Biochemist: A phenylalanine at the very end of the chain marks this site on our target, a cytoplasmic protein from Morganellaceae. The target reads: MDTCPRCRFTEGSITLPAGYQEQTVNIIIAPDAPALNISRDQLVEGEDLARYLTRQKDLLKKGLRDWQLLAEQPATLGDNLLPGMILHSRYRPKKGQQVCQYQAVFLLDEKKALIFTLSSPQAFSDVQRQWLDDCLKSFQF

The starting nanobody, numbered sequentially rather than by an antibody scheme, is: DVQLQASGGGSVQAGGSLRLSCVASQNISLYGFVGWYRQVPGSQRERVALIGPIGTKYAGSVEGRFTISRDNAKNSIYLQMNNLKPEDSAVYYCRASGIHTYWGQGTQVTVSS

Here is the predicted structure of the unmutated complex.
Amino acid sequence: MDTCPRCRFTEGSITLPAGYQEQTVNIIIAPDAPALNISRDQLVEGEDLARYLTRQKDLLKKGLRDWQLLAEQPATLGDNLLPGMILHSRYRPKKGQQVCQYQAVFLLDEKKALIFTLSSPQAFSDVQRQWLDDCLKSFQF
Amino acid sequence: DVQLQASGGGSVQAGGSLRLSCVASQNISLYGFVGWYRQVPGSQRERVALIGPIGTKYAGSVEGRFTISRDNAKNSIYLQMNNLKPEDSAVYYCRASGIHTYWGQGTQVTVSS
């Protein structure tokens, strides 16, 4: 049926089967550096960014072992283009292991969040935090 | 807490014009989305016009007739409504959205044939 939507990606597209939803994730990697993921999520009807973040924190707290919110700060994307929040968190998937994260969340439209996640098995350095801030500031449409 | 005060509604004959205003208690340049919505009794609010990070959007039924603008110096959002039709009659609400979403109290627009 020609009314099926397409899932598009760099090399082309495929038919998006009925009942499926597509999600794009960009992964930015370098040797010996934390990986940066860029992901998208949908807000539920009537939800603003504050309520979305409350719901997400509740899900993370229930779903991840020893999840802790270390800090939550306002942020901007681009040169003051979009307001949002950065969450600094940590969890321990196994005894003796940790995953530290920054998650910077911005609304791209009324129902779509754009999420930048930096993850490391070690605590972040000031240089790594500054790198994230610079990436966010460099955003252009 | 942000307060939005909507005004400029009223009664007008079809083909006429109105200019709606919405004054914010805080600097609106810090909001990612500012817009106007409208609602008739028994229906959901519908988006009429939106200034967002990607640009300005209008409902198809008002495109070419309505213009949204903002004045950051006055913390104000405007909706110029031209060539009004009876189907434009509704309560019009301004909206500002960033981390939180805020709504104005509404202003009634009534267009008679």

Structural biologist: Every structure and binding outcome here is computed, not measured. The starting binder has no reliably predicted placement on the target.

Biochemist: What's the verdict on G32S with H100Y?

Structural biologist: Favorable: stronger predicted binding, so this mutant becomes the baseline. The binder now settles into place, with Y100 in CDR3 against target A50 and S32 in CDR1 grazing target L82 and P83. Either substitution could be responsible.

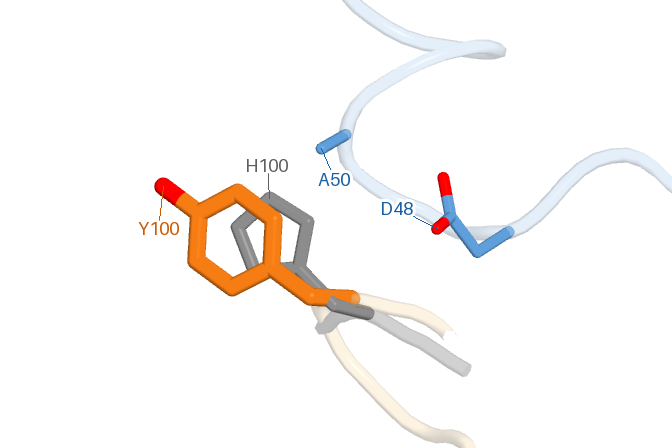
H100Y near target D48 and A50, with the old side chain gray, the new one orange and target residues blue. Dashes in these pictures mark polar contacts in a single prediction; the text counts only contacts that most of the models share.

Biochemist: Do S29N and I54L bring stronger binding than the baseline?

Structural biologist: Yes, in the prediction, and both stay. CDR1 position 29 makes no lasting contact either way. In CDR2, I54 meets target F141, whereas L54 also reaches L108, perhaps fitting this hydrophobic patch better.

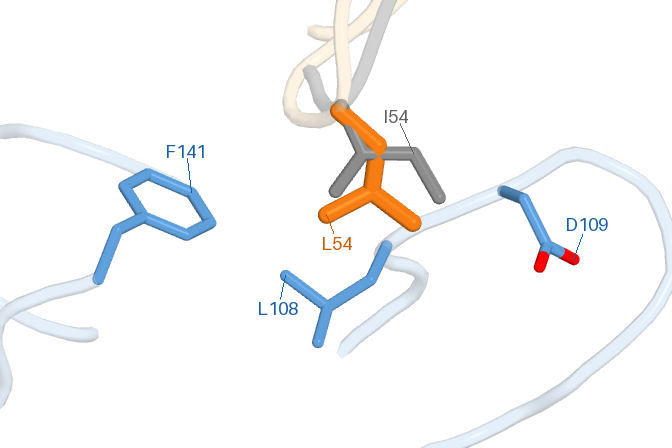
I54L beside target L108, D109 and F141.

Biochemist: Do P53V and S97V weaken or strengthen the grip?

Structural biologist: They strengthen the modeled grip and carry forward. V53 keeps proline's contacts with target L82 and L108 and adds F141, while V97 in CDR3 gains a contact with target D48. Binder S32 now touches L107 and hydrogen-bonds to its backbone, L54 trades F141 for D109, and F33 leaves L107 and L108. Fuller hydrophobic coverage may help.

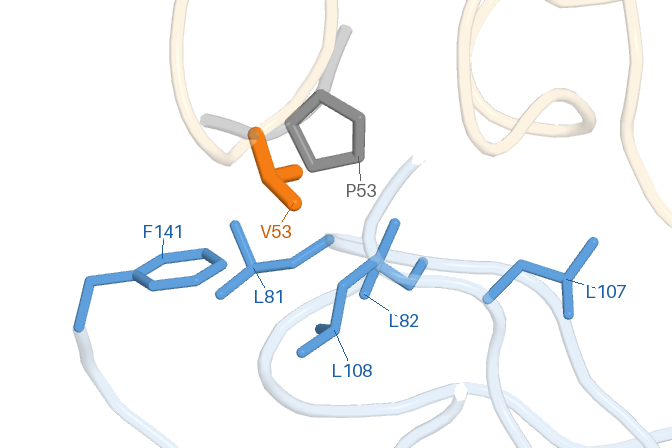
P53V among target L82, L107, L108 and F141.

Biochemist: Do Y31N and F33N make the binder less effective?

Structural biologist: Yes, far less by prediction. These CDR1 asparagines hydrogen-bond to the target backbone at N80 and D109. But F33's ring against D109 and E110 is gone, binder S32 loses L107, and L54 loses L108. The new bonds apparently cannot repay the lost packing.

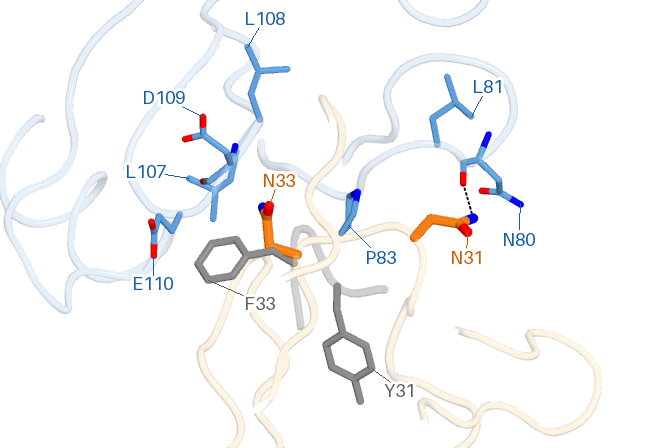
Y31N and F33N near target N80, P83, D109 and E110.

Biochemist: Does the R95Y, Y100V mutant weaken or strengthen the association?

Structural biologist: It weakens the computed association. CDR3 position 95 loses its faint touch on target G46, and V100 only skims D48 and A50, where tyrosine rests firmly on A50. Binder G98 also loses its backbone hydrogen bond to target L49, suggesting a loosened loop.

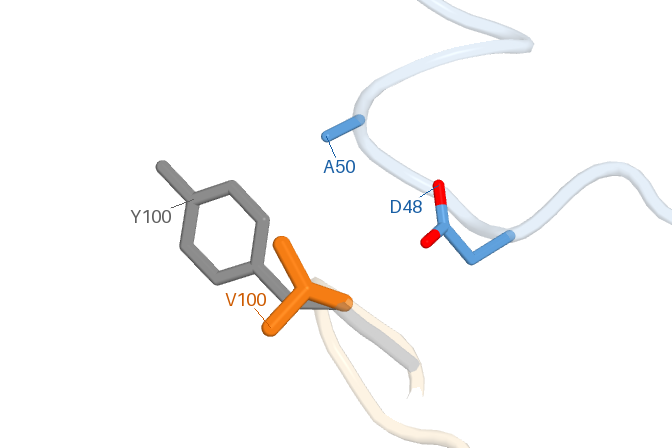
Y100V beside target D48 and A50.

Biochemist: How do L30D and Y31F fare?

Structural biologist: Favorably: predicted binding improves, and both join the baseline. Both positions just brush target P83, before and after. Binder I99 gains target G84 while S32 loses its hydrogen bond to L107, so the contacts offer no clear explanation.

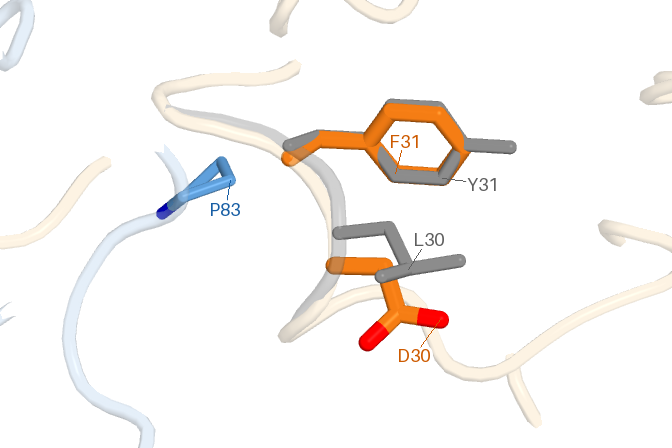
L30D and Y31F near target P83.

Biochemist: Does G98L bring stronger binding?

Structural biologist: No, predicted binding weakens sharply. The leucine reaches target P83, but glycine's backbone bond to L49 disappears. Binder S32 also loses L107, and K57 loses its salt bridge to target E110. A side chain here probably pushes the binder out of register.

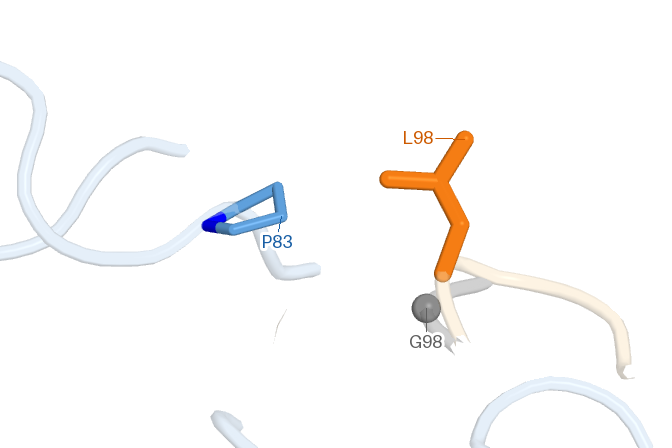
G98L beside target P83.

Biochemist: Does G52T loosen or tighten the grip?

Structural biologist: It tightens the predicted grip and is kept. Glycine at this CDR2 position has no persistent contact, whereas threonine lies against target D109. A small polar side chain plausibly fills space while suiting an acidic neighbor.

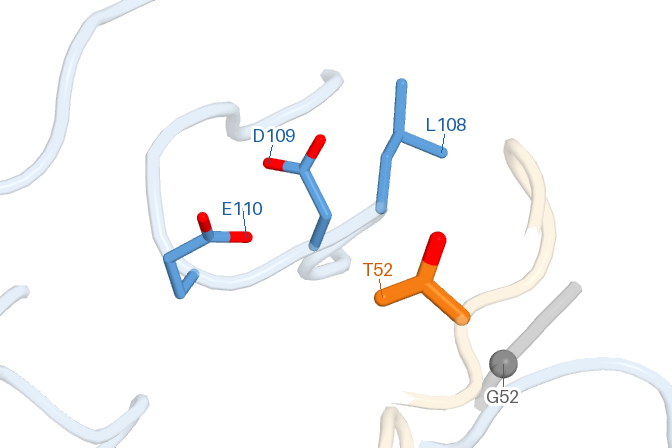
G52T beside target L108, D109 and E110.

Biochemist: Is the binder less effective with S32L?

Structural biologist: Yes, much less in the model. Leucine keeps serine's contact with target L107 and adds L82 and P83, but binder G98 loses its bond to L49, and I99 loses packing with L49 and G84. The extra bulk seems to pry CDR3 away.

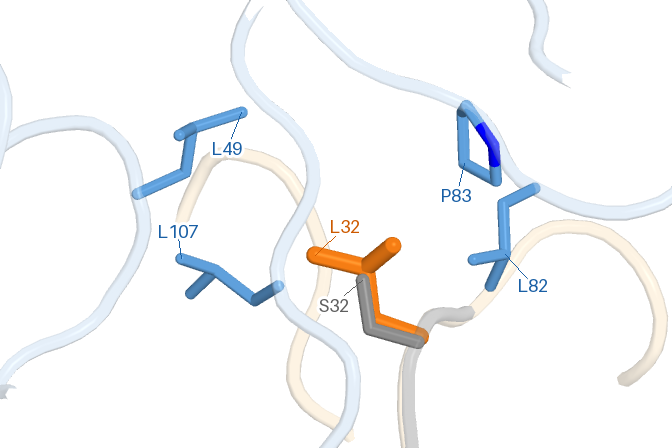
S32L among target L49, L82, P83 and L107.

Biochemist: Does L50Y weaken or strengthen the association?

Structural biologist: It weakens the predicted association. Tyrosine at this CDR2 position retains leucine's contact with target E110 and adds a hydrogen bond to it, yet binder I99 loses G84. The ring may shift the binder, and a bond competing with water may gain little.

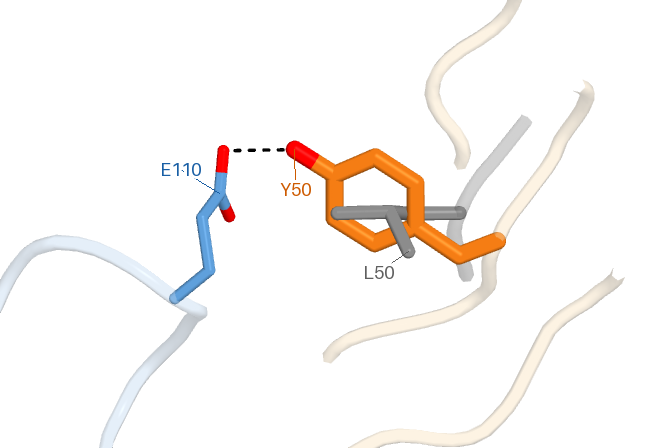
L50Y beside target E110.

Biochemist: What's the verdict on I99V?

Structural biologist: Indifferent: no real predicted change, so the baseline keeps isoleucine. Valine gives up packing with target L49, G84 and M85 but preserves the backbone hydrogen bonds to L49 and A50. Those bonds probably matter more than the side chain's reach.

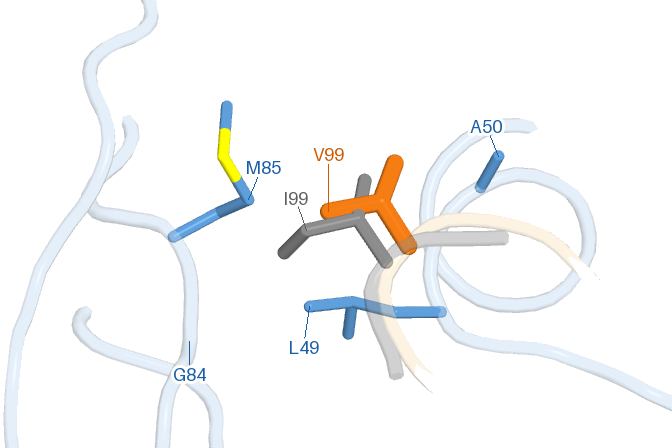
I99V near target L49, A50, G84 and M85.

Biochemist: Do L54P and Y100F bring stronger binding?

Structural biologist: No, computed binding is far weaker. F100 still sits on target A50, but P54 exchanges L108 and D109 for F141, and binder V53 loses L108 too. I suspect proline distorts CDR2, though the missing tyrosine hydroxyl could also count.

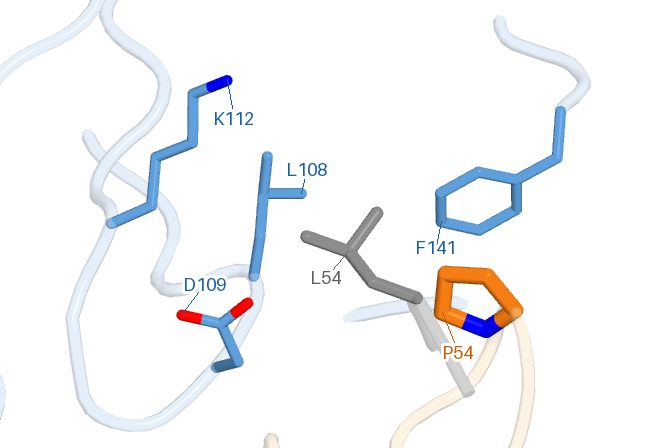
L54P near target L108, D109, K112 and F141.

Biochemist: Do S32V and I99K weaken or strengthen the grip?

Structural biologist: They weaken the modeled grip. V32 meets target L107 just as serine does. K99 keeps the backbone bond to A50 but loses the one to L49, along with isoleucine's packing. A charge may suit that nonpolar spot poorly, or valine may crowd position 32.

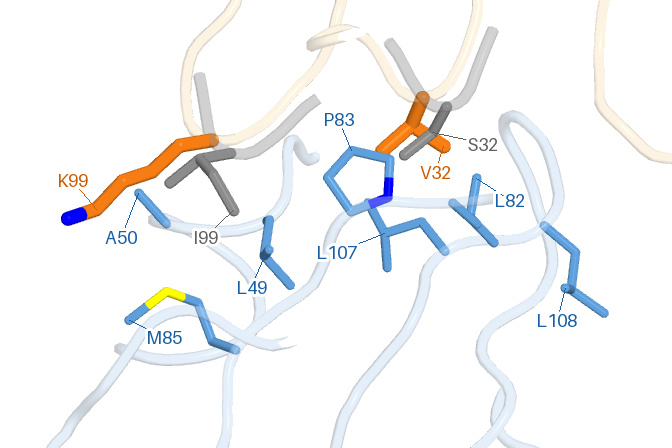
S32V and I99K near target L49, A50, M85 and L107.

Biochemist: Do D30P and L54G make the binder less effective?

Structural biologist: Yes, the prediction is worse. P30 lightly touches target N80 and L81 as well as P83, and binder S32 regains its bond to L107. G54, however, loses leucine's contacts with L108 and D109, which is the likelier cost.

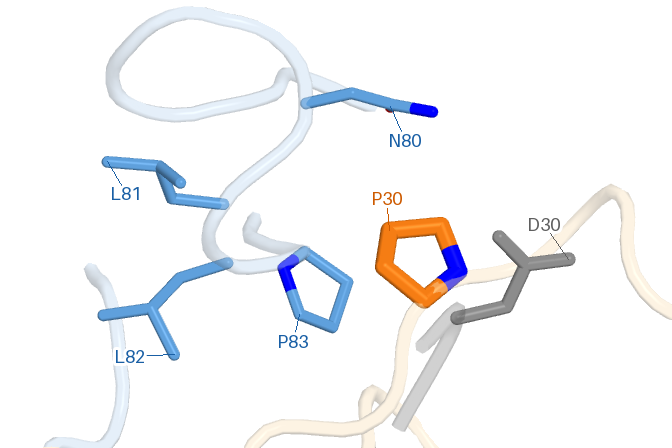
D30P near target N80, L81, L82 and P83.

Biochemist: What does I28L do to the association?

Structural biologist: It strengthens the predicted association and enters the baseline. Neither residue at this CDR1 position holds a contact with the target, so the interface doesn't explain the gain. An effect on loop shape is possible.

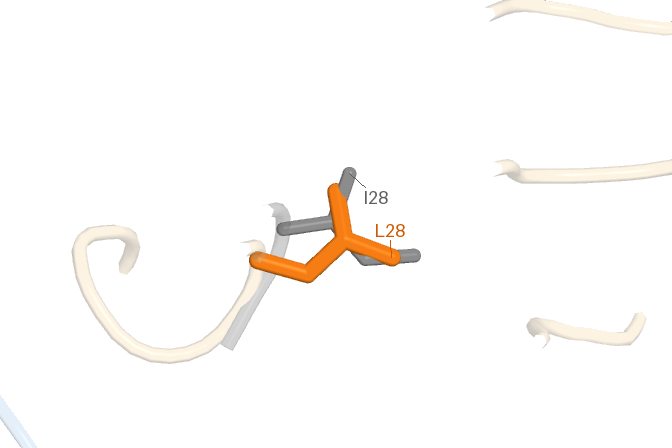
I28L, with no target residue close enough to draw.

Biochemist: How do L50N and T52I fare?

Structural biologist: Unfavorably: predicted binding is much weaker. N50 hardly reaches target E110, where leucine sits snugly, while I52 touches D109 as threonine does. Binder K57 loses its salt bridge to E110, and L54 slips from L108 to F141. Either substitution could be unseating CDR2.

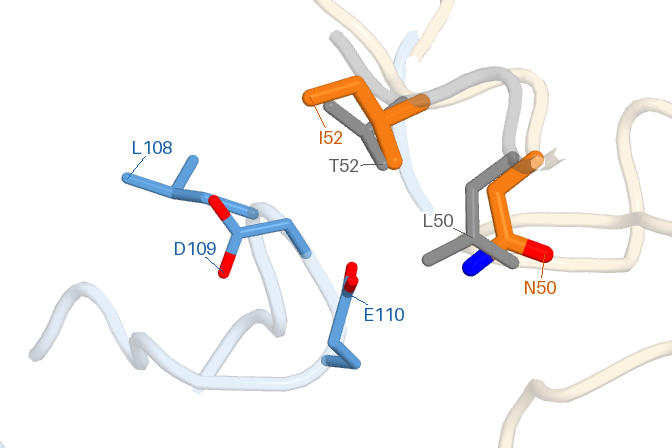
L50N and T52I beside target L108, D109 and E110.

Biochemist: Does F31M bring stronger binding?

Structural biologist: No, modeled binding weakens. Both side chains merely graze target P83, so the contacts leave this unexplained. The aromatic ring might help support CDR1.

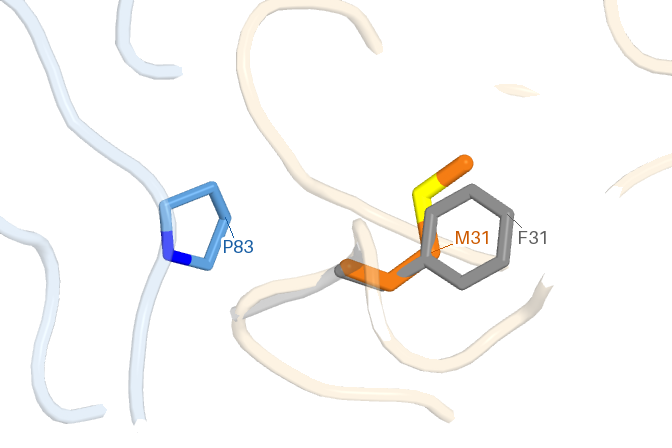
F31M near target P83.

Biochemist: Which design comes out best overall?

Structural biologist: The baseline as it stands after I28L, which has a confidently modeled interface and is predicted to bind far better than the start: DVQLQASGGGSVQAGGSLRLSCVASQNLNDFSFVGWYRQVPGSQRERVALITVLGTKYAGSVEGRFTISRDNAKNSIYLQMNNLKPEDSAVYYCRAVGIYTYWGQGTQVTVSS

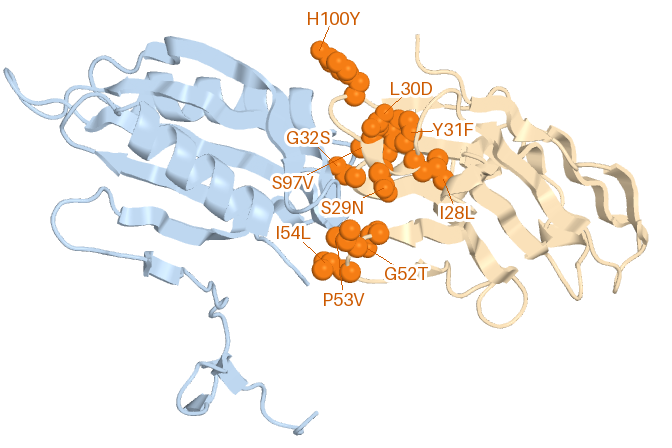
The final complex, with the target pale blue, the binder pale orange and side chains that differ from the start as orange spheres.

Biochemist: So what does this target want from a binder?

Structural biologist: The predictions favor three things. The first is a CDR3 backbone hydrogen-bonded to target L49 and A50, with glycine at binder position 98 and isoleucine or valine at 99. Around them, V97 and T101 meet target D48, and Y100 covers A50.

The second is hydrophobic packing, with binder V53 against target L82, L108 and F141, L54 against L108, and a small serine at 32 beside L107.

The third is a partner for the target's acidic D109 and E110. Binder K57 forms salt bridges with both and framework R47 with E110, while F33, L50 and T52 fit against them.

The predictions disfavor bulk at binder positions 32 and 98, tyrosine at 50 and methionine at 31. Proline or glycine at 54, lysine at 99 and asparagine at 33 or 50 also look unwise, though each appears only in a paired change. An added contact or hydrogen bond tends not to pay when it disturbs those already in place.